How a three-helix minibinder meets a basic, helical chaperone

The target is a Spy/CpxP family protein refolding chaperone from Thiohalophilus sp., and the binder is a minibinder of 85 residues. Every structure and every outcome below is computed by a structure prediction model; no assay has measured any of it.

The target sequence is: MKMKQFIVTTVMTSGLLAGASTPALADNGDLCNKGGKHAAYKDHKRGARPMQRLMEKLDMEQAQREQVEKIVTSRHDAMQEQRQAMRDIREKLRQIVTSDEYDAAKVKQLAEQKARLAGEMTLQRTRMMHNIYQQLTPEQQKKLQAMRGQHRHHKS

The starting design is: MSPEEFDESLEDFEQFLDILLLDPDELDSDEVLDRVLDRYYDFEYGPSASPEIRAEFEEMMRAFRPYFRRRRRRRRAARRLARAA

Folding the sequences together gives this model.
């Protein structure tokens, strides 16, 4: 219970602060040189989240960054509620597995709820990424597609 | 690694998965997870990495493996229950 509240607070603080627009995130080349190793770790903790890293890699303009941040922020509470609901369903299923009685009707009900929730989470995640994609120029879209299809040299 | 640090790291990783439109359920083995984690490492740190950052990342990887194994087991168990119903 306290861990869930702490995670929500931490995510909102680290991911949504207006101060996250500071120039420090724009200096990709300087991260390894700023104040030594602890400075790089500290910059990561101060909200160097993957979405902000994406903004840097795509060279998004300030107006684009603000629109993307609005899109991510507008979905945050709903995504947190969905994650909590999914955890609750999994916990209830785990309790049935370890109980003395197998309640087949309840298992079916929870499995159906889980499937519906997973589908809705996929729909909302896809819509969010589509909305972000629409903020990008064609060149930025091409870069994002290359990142998604980028082949690593892990052939083995 | 503290529970708070794990939760923050997991949330960051899940955001990376969102960027790639990769379903966490597609992380079907430790080998697939490790490949995706290597991509995540390059995405977050790239040429700016240091041995200290790499060591911290490996600690996170060690914590992620049992977490995603449990996730896979729960998914397989749920599919078996759905078939039996």
């Amino acid at each position: 219970m306290k861990m869930k509240q702490f995670i929500v607070t931490t995510v909102m603080t680290s991911g949504l602060l207006a101060g996250a627009s500071t120039p420090a995130l724009a200096d990709n080349g300087d991260l390894c040189n700023k104040g030594g190793k602890h400075a790089a770790y500290k910059d990561h903790k101060r909200g160097a989240r993957p979405m902000q890293r994406l903004m840097e890699k795509l060279d998004m303009e300030q107006a684009q960054r603000e629109q993307v941040e609005k899109i991510v922020t507008s979905r945050h509470d709903a995504m947190q509620e969905q994650r909590q609901a999914m955890r609750d369903i999994r916990e209830k299923l785990r309790q049935i597995v370890t109980s003395d009685e197998y309640d087949a009707a309840k298992v079916k009900q929870l499995a159906e709820q889980k499937a519906r929730l997973a589908g809705e989470m996929t729909l909302q995640r896809t819509r969010m990424m589509h909305n972000i994609y629409q903020q990008l120029t064609p060149e930025q879209q091409k870069k994002l597609q290359a990142m998604r299809g980028q082949h690593r040299h892990h052939k083995s | 690694m503290s529970p708070e640090e794990f939760d923050e790291s997991l949330e960051d990783f899940e955001q990376f998965l969102d960027i790639l439109l990769l379903d966490p359920d597609e992380l079907d083995s430790d080998e697939v997870l490790d490949r995706v984690l290597d991509r995540y490492y390059d995405f977050e740190y790239g040429p700016s990495a240091s041995p200290e950052i790499r060591a911290e990342f490996e600690e996170m990887m060690r914590a992620f493996r049992p977490y995603f194994r449990r996730r896979r087991r729960r998914r397989r168990a749920a599919r078996r229950l759905a078939r039996a119903a």

How does this design sit on its target? Its first helix does much of the work. Binder Ile19 packs on target Pro50, Met51 and Leu54, while Asp12, Glu14 and Asp18 form salt bridges with target Arg49, Arg83 and Arg125. On helix 2, Phe43 packs on target Pro50, Arg53, Leu54 and Lys57, and Arg39 hydrogen-bonds to the backbone of Met147 and Arg148. On helix 3, Glu56 packs on target Tyr41, but the long arginine-rich stretch has no steady contact. Below, "the template" means the best design so far, and each variant is compared with it.

Take helix 3 of the binder, where Arg74 and Leu81 both lack steady target contacts. Assuming the Arg74Glu and Leu81Ala variant were built, would it beat the template at binding the target? Most likely, yes: it is predicted to bind better, and both mutations join the template. Ala81 now packs on target Val107, and Glu74 makes slight contact with target Arg90. Swapping a positive charge for a negative one near an arginine plausibly helps, though the two mutations are not separated.

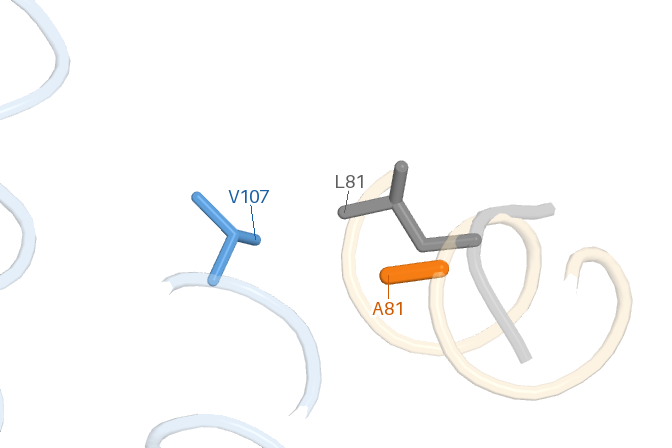
Close-up of Leu81Ala, old side chain gray, new one orange and target Val107 blue, with the old binder laid onto the new pose. These views use one predicted model apiece and draw its polar contacts as dashes; the text goes by what most predictions agree on, which may be fewer bonds.

Now consider Ile19Val with Glu56Gln. In the template, binder Ile19 packs on target Pro50, Met51 and Leu54, and its backbone hydrogen-bonds to Arg148; Glu56 no longer has a steady contact. Does this pair cost us anything in binding to the target? Yes, binding is predicted to be lost, and the template stays as it was. Val19 packs only on Leu54, and Gln56 still touches nothing steadily. The smaller side chain at 19 may fill the pocket less well, but the pair alone cannot prove it.

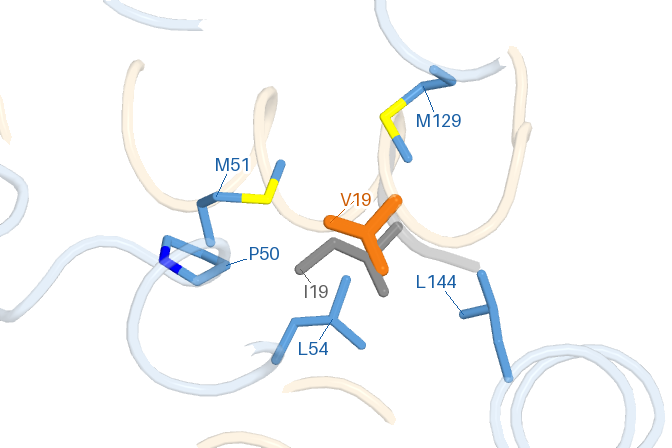
Close-up of Ile19Val in the paired variant, with target Pro50, Met51, Leu54, Met129 and Leu144.

What if Glu56 is left alone and Ile19Val is the only mutation? Tell me whether it leaves the binder binding the target better or worse than the template. Worse, by prediction, so Ile19 is kept. Val19 packs on target Met51 and Leu54 but loses Pro50 and the backbone hydrogen bond to Arg148. With nothing else changed, the loss belongs to this mutation, and the likely reason is the missing bit of greasy bulk.

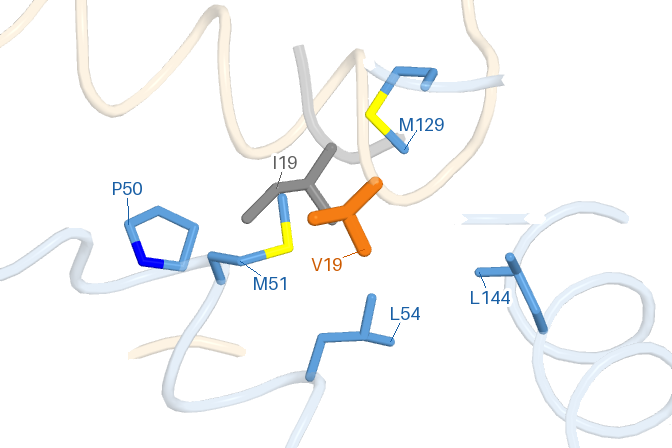
Close-up of Ile19Val as a single mutation, with target Pro50, Met51, Leu54, Met129 and Leu144.

Binder Asp23 lies in the loop after helix 1 and has no steady contact with the target. For the Asp23Ile variant, indicate the direction of any change in binding to the target. Sharply downward: binding is predicted to be far worse, and Asp23 stays. The predicted placement is too uncertain for contacts to be read, so they cannot explain the result. One cautious guess is that an exposed loop tolerates a charged residue better than a greasy one.

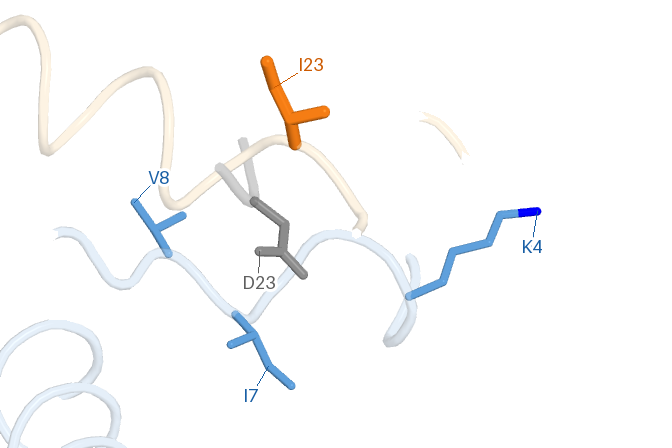
Close-up of Asp23Ile, the variant laid onto the earlier design's pose, with target Lys4, Ile7 and Val8.

Back on helix 3, Arg75 is next to Glu74 and makes no steady contact. Can you tell me whether Arg75Asn improves or worsens binding to the target? It improves it, according to the prediction, and Asn75 enters the template. The new side chain only grazes target Lys114, so the contacts explain little. Removing a positive charge that faces a basic target is a reasonable inference.

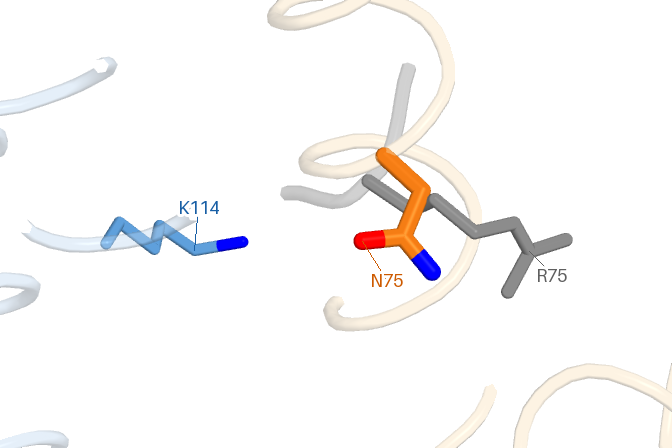
Close-up of Arg75Asn, with target Lys114.

Next come two mutations together, Leu21Gly and Glu44Met. Binder Leu21, in the loop after helix 1, packs on target Met129 and Arg148. Glu44, on helix 2, has a salt bridge with target Arg53 and a backbone hydrogen bond to it. Is this variant likely to strengthen binding? Yes, it is predicted to, and both mutations are carried forward. Gly21 keeps only a light touch on Arg148. Met44 gives up the salt bridge but packs on Arg49, Pro50 and Arg53, and keeps the backbone bond. A long, flexible, greasy side chain can lie along both proline and the carbon chains of arginines, which may be why it suits this spot; the share owed to each mutation is unknown.

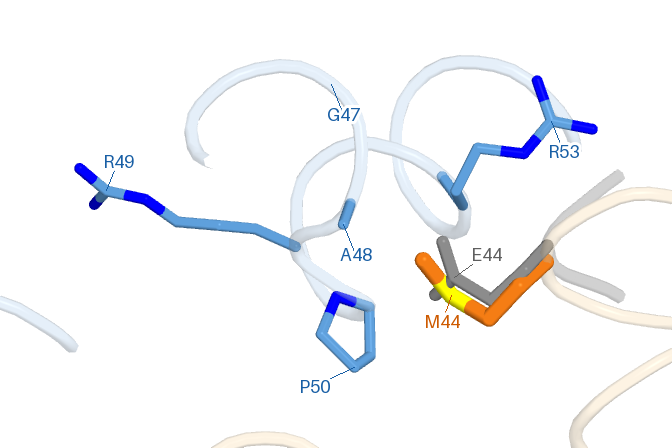
Close-up of Glu44Met, with target Gly47, Ala48, Arg49, Pro50 and Arg53.

Now four at once: Asp7Arg, Arg70Met, Ala77Leu and Ala82Leu. In the template, Asp7 on helix 1 has a salt bridge with target Arg87, Arg70 sits close to target Arg94 with like charge, and the two alanines on helix 3 have no steady contacts. Assuming this variant were built, would it beat the template at binding the target? Most likely, yes; binding is predicted to improve, and all four mutations join the template. Arg7 loses the salt bridge. Met70 packs on Arg94, Leu77 on Tyr102 and Val107, and Leu82 on Ala111 and Glu112. The likely gain is greasy contact along helix 3, with one charge clash removed, but no single mutation can claim it.

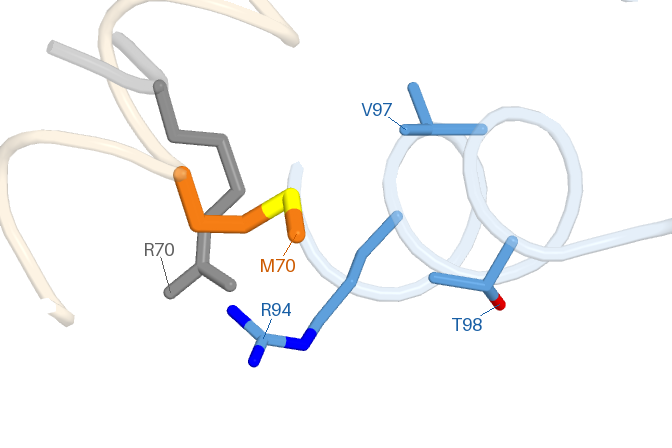
Close-up of Arg70Met, with target Arg94, Val97 and Thr98.

Return to helix 1, where binder Phe16 packs on target Pro50 and Leu20 packs on target Met147. Does combining Phe16Val and Leu20Val cost us anything in binding to the target? Yes, a great deal: binding is predicted to be far worse, and the template is unchanged. Val16 still packs on Pro50, but Val20 only brushes Met129, Leu144 and Arg148, and neighboring Gln15 loses its contacts with Met51. Both replacements are smaller, so lost greasy surface is the probable cause, shared in unknown proportion.

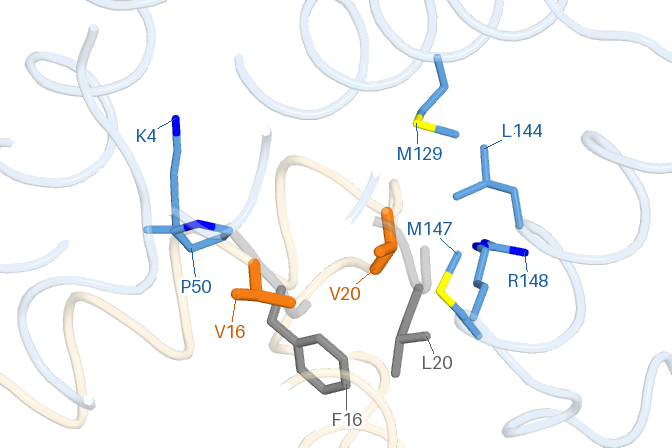
Close-up of Leu20Val and Phe16Val, with target Lys4, Pro50, Met129, Leu144, Met147 and Arg148.

Binder Phe43 packs on target Pro50, Arg53, Leu54 and Lys57, and its backbone hydrogen-bonds to Lys57. Pro3, near the start of helix 1, has no steady contact. Tell me whether Pro3Leu with Phe43Lys leaves the binder binding the target better or worse than the template. Much worse, by prediction, and neither mutation is kept. Leu3 still touches nothing steadily, while Lys43 barely meets Arg53 and Lys57. Replacing an aromatic ring with a positive charge beside two more positive charges is the likelier culprit, although the pair was not split.

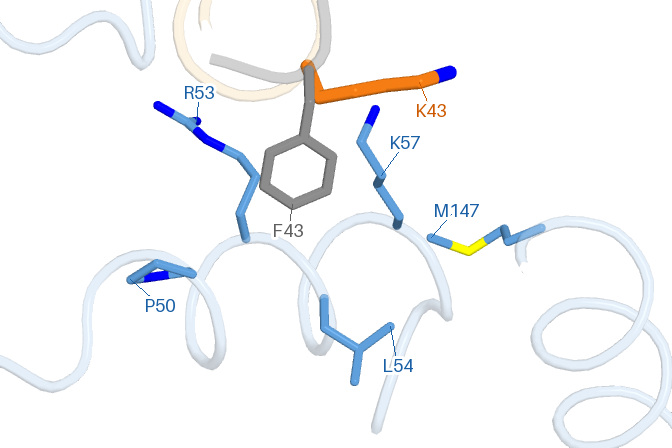
Close-up of Phe43Lys, with target Pro50, Arg53, Leu54, Lys57 and Met147.

Consider Glu5Asn, Glu56Asp, Glu74Phe and Ala81Asp together. In the template, binder Glu5 packs on target Tyr41, Glu56 lightly touches His44, Glu74 packs on Arg90, Leu93 and Arg94 with a salt bridge to Arg90, and Ala81 packs on Val107. For this variant, indicate the direction of any change in binding to the target. Downward: binding is predicted to deteriorate, and the template stands. Asn5 has no steady contact and Asp56 just grazes His38. Phe74 packs on Arg94 and Val97 without the salt bridge, while Asp81 keeps Val107 and adds a hydrogen bond to Tyr102. Losing the charge pairing at 74 may matter, but four mutations are tangled here.

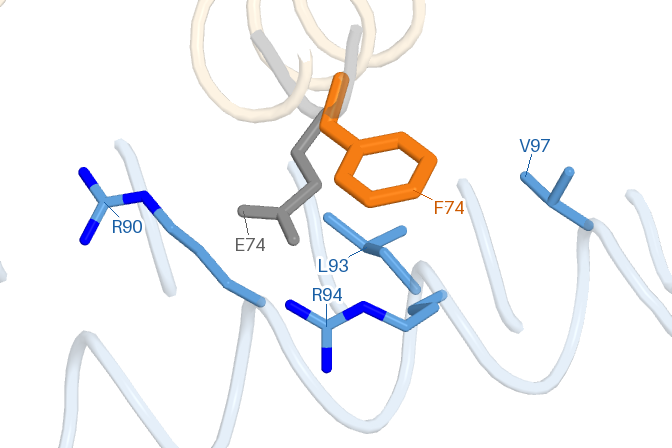
Close-up of Glu74Phe, with target Arg90, Leu93, Arg94 and Val97.

On helix 1, binder Asp12 packs on target Pro50 and has a salt bridge with Arg49. Asp18 packs on Arg125, has salt bridges with Arg83 and Arg125, and makes a backbone hydrogen bond to Arg148. Can you tell me whether Asp12Glu with Asp18Tyr improves or worsens binding to the target? Neither; it is predicted to be about even, so the template is kept. Glu12 packs on Arg49 and Pro50, and Tyr18 packs on Arg125. Nearby, Glu11 gains a salt bridge with Arg87 as Glu14 loses its own with Arg83, so charge contacts traded among neighbors may roughly balance.

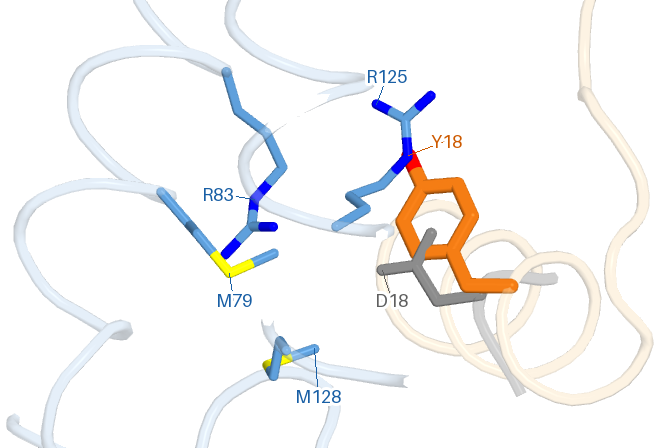
Close-up of Asp18Tyr, with target Met79, Arg83, Arg125 and Met128.

What of Glu5Ile, Phe43Asp, Met70Glu and Leu82Phe? The template's Glu5 packs on target Tyr41, Phe43 on Pro50, Arg53, Leu54 and Lys57, Met70 on Arg94, and Leu82 on Ala111 and Glu112. Is this variant likely to strengthen binding? No, it probably weakens it, and none of the four is adopted. Ile5 barely reaches His38, and Phe82 keeps Leu82's contacts. Glu70 forms a salt bridge with Arg94, and Asp43 forms them with Arg53 and Lys57 but no longer packs on Pro50 or Leu54. New salt bridges evidently do not make up for what the group loses, perhaps the greasy packing at 43.

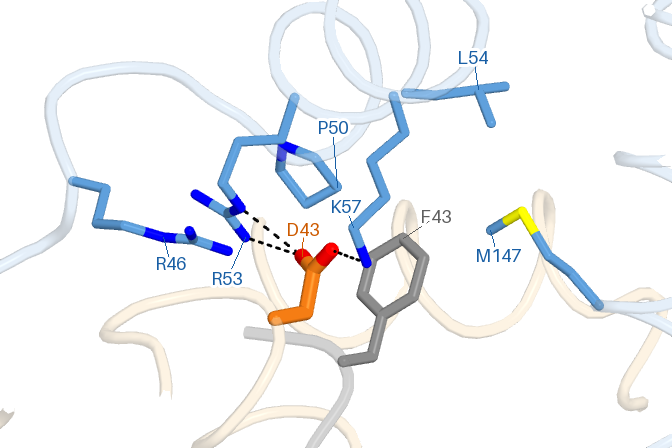
Close-up of Phe43Asp, with target Arg46, Pro50, Arg53, Leu54, Lys57 and Met147.

Binder Glu8, on helix 1, has a salt bridge with target Arg46. Assuming the Glu8His variant were built, would it beat the template at binding the target? Probably not; the two are predicted to be even, and Glu8 remains. His8 has no steady contact, and Asp12 loses its salt bridge with Arg49, while Leu77 gains packing on Ile96 and Val97. That extra greasy contact may offset the lost charge pairs.

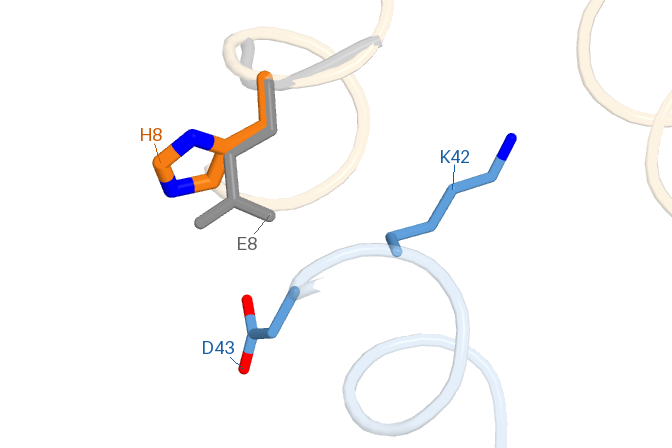
Close-up of Glu8His, the old binder laid onto the new pose, with target Lys42 and Asp43.

On helix 3, binder Arg71 packs on target Arg90 despite the like charge, and Ala78 packs on target Ala111. Does Arg71Tyr with Ala78Val cost us anything in binding to the target? Yes, heavily: binding is predicted to be far worse, and the template is unchanged. Tyr71 still packs on Arg90, but Val78 only skims Leu93 and Lys114, and neighbors Met70, Asn75 and Leu77 each lose a contact. Perhaps the bulkier valine fits poorly where alanine sat close, though the mutations were not tested apart.

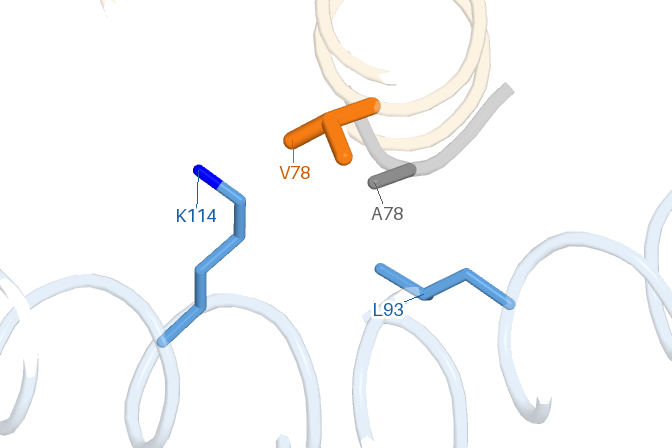
Close-up of Ala78Val, the old binder laid onto the new pose, with target Leu93 and Lys114.

Binder Arg39, on helix 2, hydrogen-bonds through its side chain to the backbone of target Met147. Tell me whether Arg39Gln leaves the binder binding the target better or worse than the template. Neither; binding is predicted to be about equal, and Arg39 is retained. Gln39 packs on target His151 instead, so one modest polar contact seems to stand in for another.

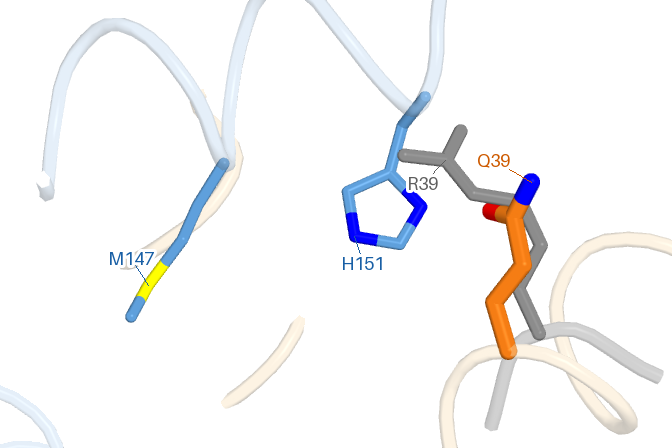
Close-up of Arg39Gln, with target Met147 and His151.

Finally, binder Asp42 on helix 2 makes only slight contact with target Lys57. For the Asp42Glu variant, indicate the direction of any change in binding to the target. No directional change is predicted, and Asp42 stays. Glu42 touches Lys57 just as lightly, and it keeps the same negative charge, which fits the even result.

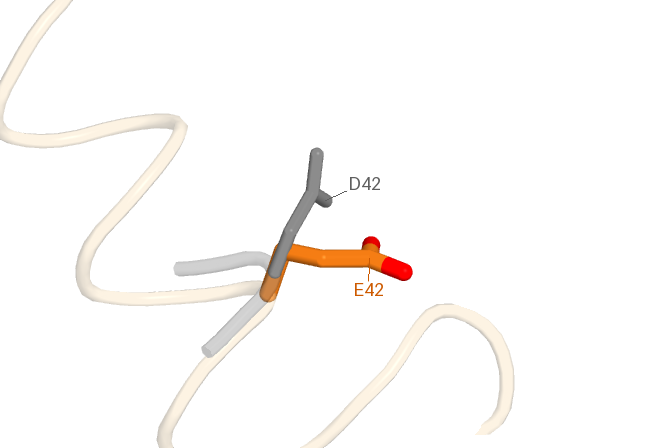
Close-up of Asp42Glu; no target residue is close enough to be drawn.

The best design overall is therefore the template carrying Asp7Arg, Leu21Gly, Glu44Met, Arg70Met, Arg74Glu, Arg75Asn, Ala77Leu, Leu81Ala and Ala82Leu. It is predicted to bind far better than the start, with a confidently modelled interface.

The final design is: MSPEEFRESLEDFEQFLDILGLDPDELDSDEVLDRVLDRYYDFMYGPSASPEIRAEFEEMMRAFRPYFRMRRRENRLARRALRAA

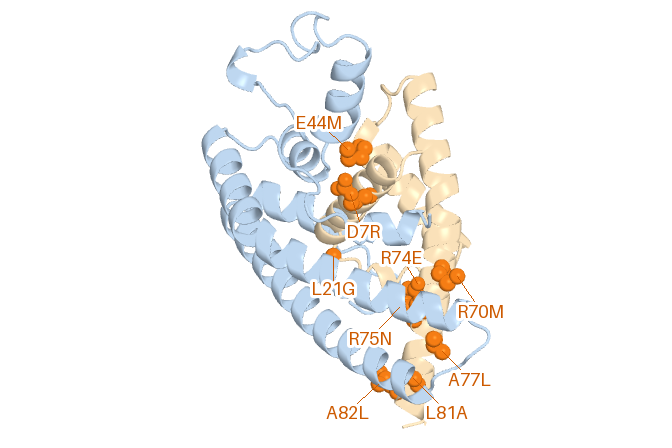
The whole final complex, target pale blue and binder pale orange, with the side chains that differ from the start as orange spheres.

So what does this target want from a binder? The predictions favor a greasy core on helices 1 and 2. Ile19 is the clearest case, since shortening it alone costs binding. Phe16, Leu20 and Phe43 appear to need their bulk too, and at 43 neither a positive nor a negative charge fares well, though always in company with other mutations. Met44 suits the patch around target Arg49, Pro50 and Arg53.

Along helix 3, the predictions favor Met70, Leu77 and Leu82 as greasy contacts, small alanines at 78 and 81, and Glu74 facing target Arg90. Most of that evidence comes from grouped mutations; Arg75Asn stands by itself as a gain. Because this face of the target is rich in arginine and lysine, acidic residues suit its rim, yet single charge pairs look replaceable: losing the one at Glu8 changes little.

What is best avoided, on these predictions, is trimming the greasy core, putting charge in place of Phe43, or placing isoleucine at loop position 23. Positions 39 and 42 tolerate the similar polar or charged swaps tried there, so they offer room to vary the design.